Side-chain swaps in an antibody Fv directed at a DUF7448 domain-containing protein

The target is a DUF7448 domain-containing protein, or possibly one domain of it: MASWDNPQFSSLIGKTMKDVRQIGDDRIVFECDDGKEYALFHVQDCCESVIISDICGDLADLVGTPILLAEEVSSSDDPPDVAAKKAAERAAKPDDYYWDAESQTWTFYKLRTIKGSVDIRWHGSSNGYYSESVTFAEVA

The starting Fv, numbered sequentially along each chain, is: VH: QVQLVQSGAEVKKPGASVKVSCKAFGYTFTDDTIHWVRQAPGQGLEWVGWIFPDVNMSRYAQKFQGRVTMTRDTSISTAYMELSRLRSDDTAVYYCARKLPPSNAALGSWGQGTMVTVSS VL: DIQMTQSPSSVSASVGDRVTIACQASQYIDIEVNWYQQRPGKAPQLLIYKASSLHSGVPSRFSGSGSGTDFTLTINSLQPEDFATYYCQQIFSKERTFGGGTKLEIK

Modelled complex:
């Protein structure tokens, strides 16, 4: 897929946000002071699940001053805290059935301003046939 | 009430291109993917691909990759499917359909269909 | 690529009859099956999604069942408007394939 409106996440560096909002568990909106809006979201194809798992920090710290850092990283491995929680649950009840998704992807966004840092963590899971990715795009 | 209204029938020669339009009413056009499905005369249904109108994101069935382009104009709530290098076996009714929100990928609202005839 | 095999290809029945239409996937597809009805000269309409969930506004005489590879659509107490062609569709993979269709005709 190609689009003139699909910038890299790092393109936020140097921009100043008027507002940053979480909408439900599946969308983050970045309202830039130049009048443009950007979002993190997933284009639902079928039956995959791609949602915001956690936000560390205060989204308000991203407002009113230039973005100094904007990074995206993904992994199929569970984060250490998730892995530890799963191990503890399974050790406590070893005879229970534990189901894991056929495929998963964790996507991490790190943002920083002089006011603070925000980490946004997404979890995607599927039957292995559908995308688990998060889209960053300029939106209408 | 959701409604999808498609452009009229087309007659084309082999090697030409056709562009079918699908205008949406009764919902926010940018909220849901629009799928395209075709049906040759007397035959079954065949999925062509989808477009997500909010951004320029699309996916095509492998059979049509390289010959189909899906676009949209959000100012008039209209999706388009263009099929190039037409062959006689591209003769079919082409339907647009709206994916149900969210998570089930079922096609809940369908256009009336556009007959495309490819003949020499 | 996942093939969907529908049977029978056609069936004749009377108003009031109970009709069952089968759809078999060439591999495991969980419950990722939709069913559509197409009346002659009309666009398809959604009946069932996720193998057994009834779409809004569809009469309760329609039901779906199955998981894995074997799926059925059942119509209880057939009505005149139910004479149409029925299609299953798998959505387990991106190459969303339809079955070949089952034509339901007046006996």

All structures and binding effects described here are computed predictions, and none is an experimental measurement.

The first mutant swaps S to I at light-chain position 93, where serine lies against target Y129 and forms a backbone hydrogen bond to Y130. Against the starting design, the swap is predicted to give a better binder, which becomes the baseline. Isoleucine keeps both contacts, although light-chain Q27 loses its hydrogen bond to target Y129. A branched nonpolar side chain probably suits that ring better.

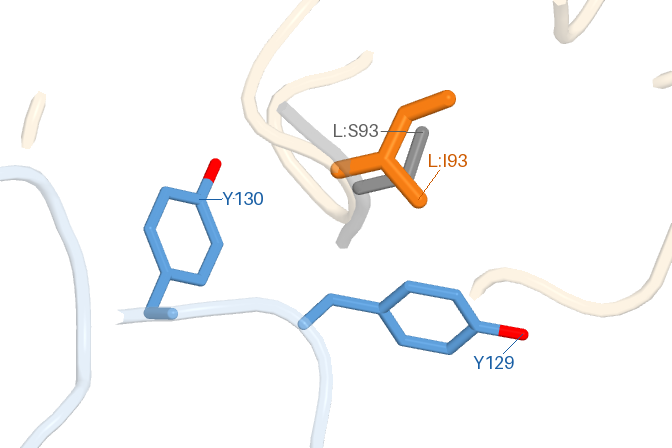
Light-chain S to I at position 93 beside target Y129 and Y130, with the old side chain gray, the new one orange and target residues blue. In every panel, a dashed line is a polar contact in that particular model; the discussion ignores those that don't recur across predictions.

The next mutant swaps V to L at heavy-chain position 55, where valine touches target F41 and A137. The predicted effect on binding is strongly unfavorable, and valine stays. Leucine retains only F41, and heavy-chain D54 loses its salt bridge to target R27, suggesting that the longer side chain displaces this part of CDR-H2.

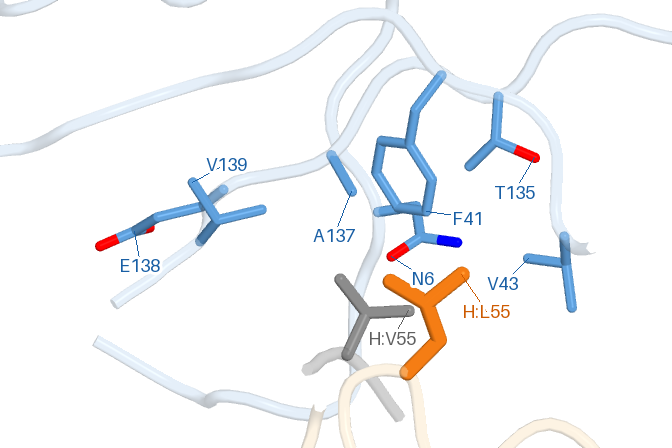
Heavy-chain V to L at position 55, near target F41, A137 and V139.

Swapping K to E at light-chain position 94 replaces a lysine that rests on target Y130. The modelled complex appears about as stable as the baseline, which keeps lysine. Glutamate also touches Y130 and brings a like charge near target D45. The contacts do not explain why this is tolerated.

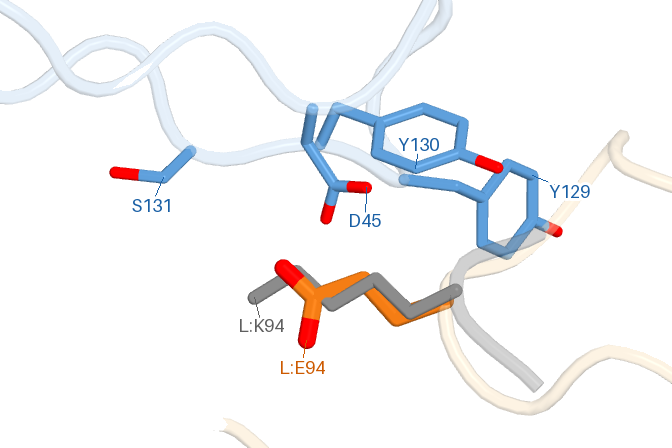
Light-chain K to E at position 94, near target D45 and Y130.

In CDR-H3, S to P at heavy-chain position 103 replaces a serine that only grazes target Q44, C46 and C47. The mutant is predicted to bind better than the baseline and is carried forward. Proline makes no lasting contact with the target, so the benefit may come from stiffening the loop.

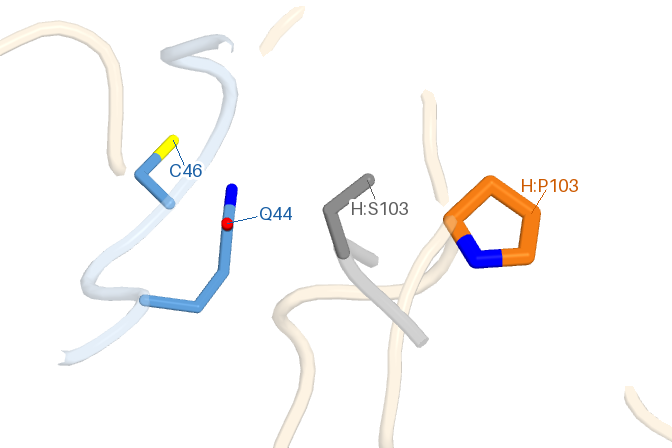
Heavy-chain S to P at position 103, with target Q44 and C46.

A double mutant combines D to Y at heavy-chain position 54 with R to K at light-chain position 96. The aspartate skims target R27, V139 and A140, while the arginine forms a salt bridge with target D45 and hydrogen-bonds to its backbone. The pair is computed to favor binding, and both swaps join the baseline.

Tyrosine settles against target R27, A39, F41 and V139, and lysine keeps the D45 salt bridge while adding a hydrogen bond to target Y130. Heavy-chain D31 now pairs with target R27, and heavy-chain K99 meets target Q44. An aromatic ring covering a largely nonpolar patch plausibly helps, but neither swap can be credited alone.

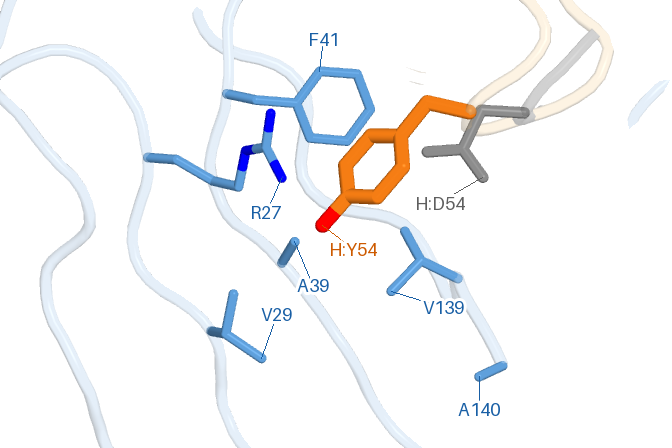
Heavy-chain D to Y at position 54, among target R27, A39, F41 and V139.

Another mutant swaps P to K at heavy-chain position 102, where proline leans on target Q44. With lysine, the modelled complex appears more stable than the baseline, and the swap is kept. Lysine preserves that contact and forms salt bridges with target D25 and D26, which probably account for the gain. Heavy-chain K99 also gains a hydrogen bond to target Q44, and light-chain E32 reaches target C46.

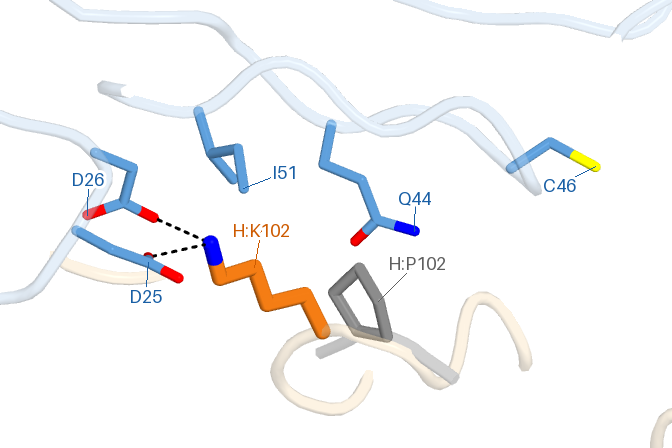
Heavy-chain P to K at position 102, near target D25, D26 and Q44.

Swapping A to F at heavy-chain position 105 enlarges a residue that sits against target C46. The predicted result is a much poorer binder than the baseline, so alanine remains. Phenylalanine touches target Q44, D45 and C46, and new contacts form elsewhere. However, heavy-chain K102 loses its salt bridge to target D25, and the backbone hydrogen bond of light-chain F92 moves from target N127 to Y130. The ring seems to fit only by rearranging its surroundings.

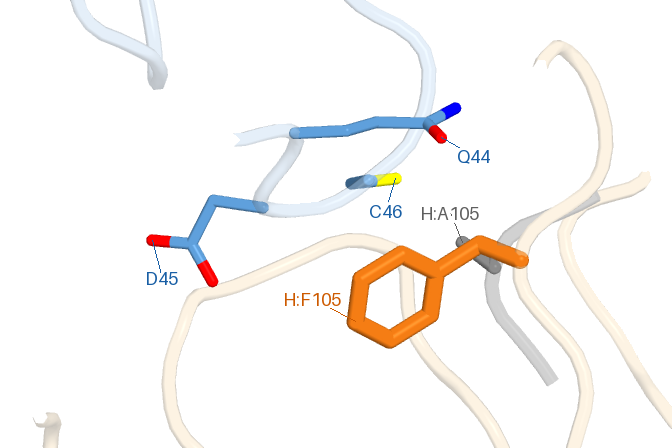
Heavy-chain A to F at position 105, beside target Q44, D45 and C46.

Two light-chain swaps come together next, E to M at position 32 and K to W at position 96. The glutamate touches target C46 and C47, and the lysine bonds to target D45 and Y130. Their predicted effect is unfavorable, and neither is kept. Methionine holds only C47, while tryptophan keeps the Y130 hydrogen bond without the salt bridge. Heavy-chain K99 also loses its hydrogen bond to target Q44, and light-chain F92 its packing against target N127. The missing positive charge is a likely cause, though this mutant does not isolate it.

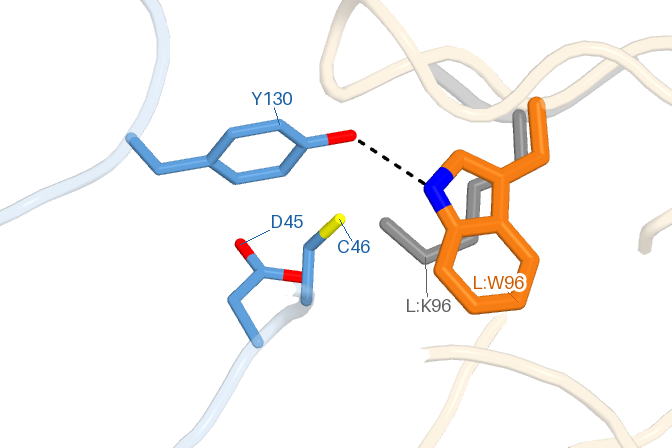
Light-chain K to W at position 96, near target D45, C46 and Y130.

A single swap, K to D at light-chain position 96, replaces the same partner of target D45 and Y130. The modelled complex appears far less stable than the baseline, which stands. Aspartate has no persistent target contact, heavy-chain W50 lets go of target D45, and heavy-chain D31 parts from target R27. Repulsion between the new carboxylate and target D45 probably unsettles the wider interface.

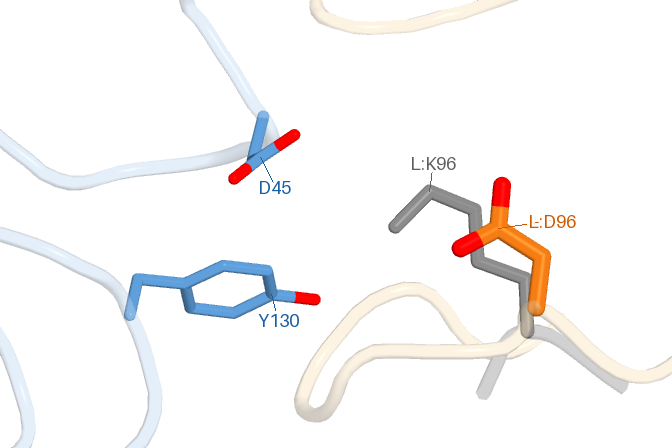
Light-chain K to D at position 96, with target D45 and Y130.

The following mutant swaps F to Y at light-chain position 92, where phenylalanine lies against target N127 and Y129, with a backbone hydrogen bond to N127. Predicted binding is essentially unchanged, and the baseline is retained. Tyrosine reproduces these contacts, so its hydroxyl seems to add little.

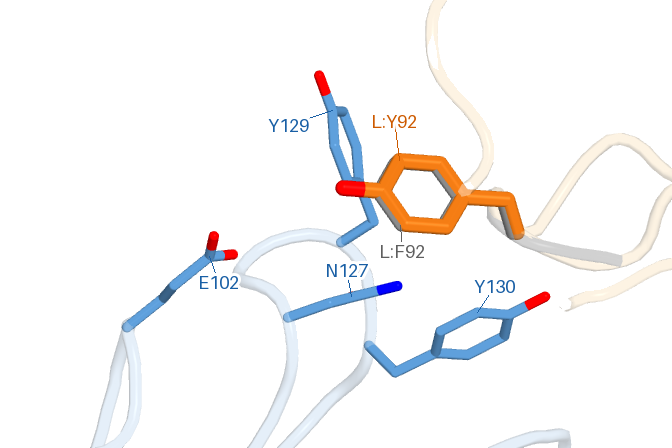
Light-chain F to Y at position 92, beside target N127 and Y129.

Swapping E to I at light-chain position 32 removes the glutamate adjoining target C46 and C47. No appreciable effect on binding is predicted, and glutamate stays. Isoleucine touches only C47, implying that neither the charge nor the C46 contact matters much here. Methionine loses that same contact in the earlier double mutant, which adds to the suspicion on position 96.

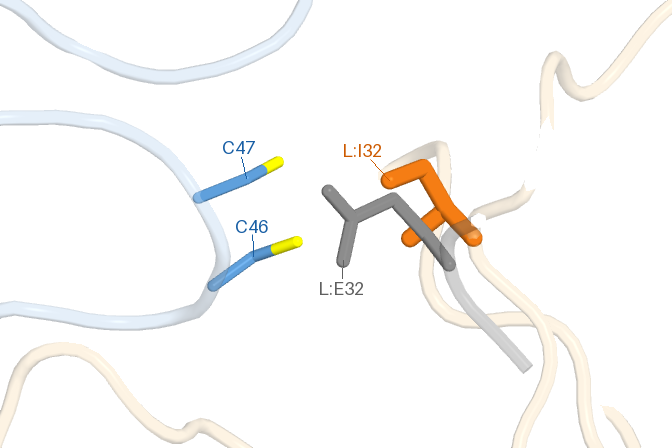
Light-chain E to I at position 32, beside target C46 and C47.

In CDR-L3, I to F at light-chain position 91 changes a residue that meets target C46 and forms a backbone hydrogen bond to Y130. The computed complex appears less stable than the baseline, and the swap is dropped. Phenylalanine keeps both contacts, but heavy-chain K99 loses its hydrogen bond to target Q44, perhaps because the added bulk shifts that target loop.

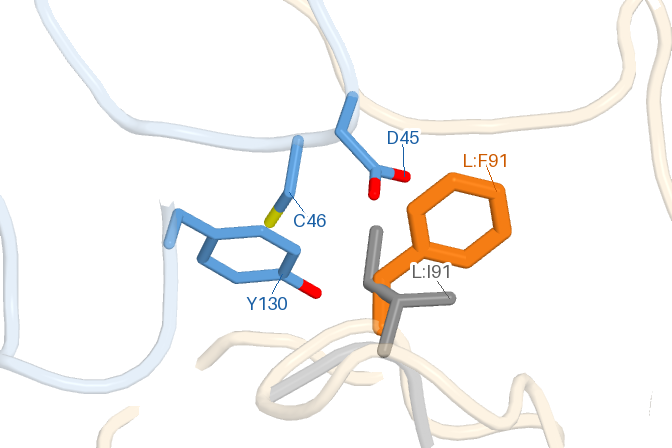
Light-chain I to F at position 91, near target D45, C46 and Y130.

Swapping I to M at light-chain position 93 replaces the isoleucine that rests on target Y129 and has a backbone hydrogen bond to Y130. Against the baseline, this is predicted to leave a poorer binder, so isoleucine stays. Methionine makes the same contacts, which leaves the difference unexplained. Since isoleucine also outranks serine, its branched, less flexible shape may be what counts.

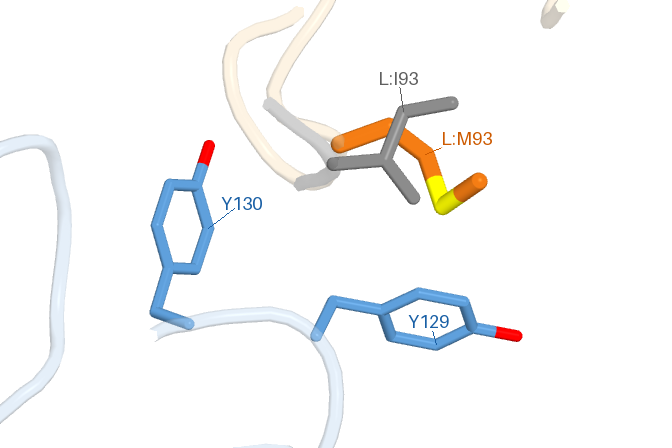
Light-chain I to M at position 93, beside target Y129 and Y130.

A further mutant pairs Y to V at heavy-chain position 54 with K to Y at light-chain position 96. The outgoing tyrosine covers target R27, A39, F41 and V139, and the lysine engages target D45 and Y130. The predicted effect is strongly unfavorable, and neither swap is adopted. Valine merely brushes F41 and V139, while the new tyrosine hydrogen-bonds to D45 and touches Y130 but offers no salt bridge. Heavy-chain D31, W50 and K99 also lose interactions. Reduced packing and lost charge may both contribute.

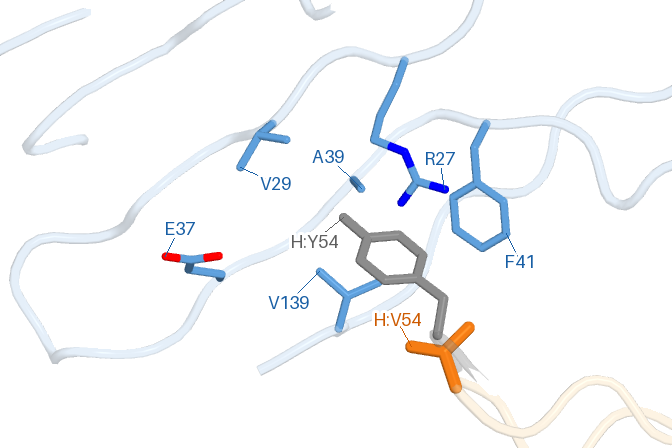
Heavy-chain Y to V at position 54, among target R27, A39, F41 and V139.

The best design overall carries heavy-chain Y54, K102 and P103 with light-chain I93 and K96, and is predicted to bind far better than the start. Its sequence is: VH: QVQLVQSGAEVKKPGASVKVSCKAFGYTFTDDTIHWVRQAPGQGLEWVGWIFPYVNMSRYAQKFQGRVTMTRDTSISTAYMELSRLRSDDTAVYYCARKLPKPNAALGSWGQGTMVTVSS VL: DIQMTQSPSSVSASVGDRVTIACQASQYIDIEVNWYQQRPGKAPQLLIYKASSLHSGVPSRFSGSGSGTDFTLTINSLQPEDFATYYCQQIFIKEKTFGGGTKLEIK

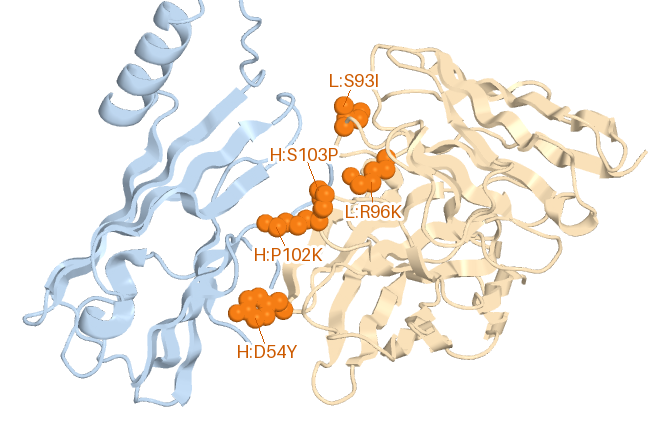
The final complex, with the target pale blue, the binder pale orange and side chains that differ from the start as orange spheres.

In this confidently modelled interface, the predictions favor aromatic and nonpolar residues at heavy-chain W50, F52, Y54, V55 and M57, covering the surface around target F41, V43 and V139. They also favor complementary charges: light-chain K96 and heavy-chain R59 at target D45, heavy-chain K102 at target D25 and D26, and heavy-chain D31 at target R27. Several of these roles rest on modelled contacts alone. Light-chain positions 91 to 93 hold the target loop containing N127, Y129 and Y130 through backbone hydrogen bonds and packing, with isoleucine preferred at 91 and 93 and either phenylalanine or tyrosine at 92. Proline is favored at heavy-chain 103, while light-chain 32 and 94 tolerate the swaps tried.

The predictions argue against an acid at light-chain 96, and less directly against neutral aromatics there. They also disfavor extra bulk at heavy-chain 55 and on the two nonpolar residues facing target C46, heavy-chain 105 and light-chain 91, even where a larger side chain touches more of the target.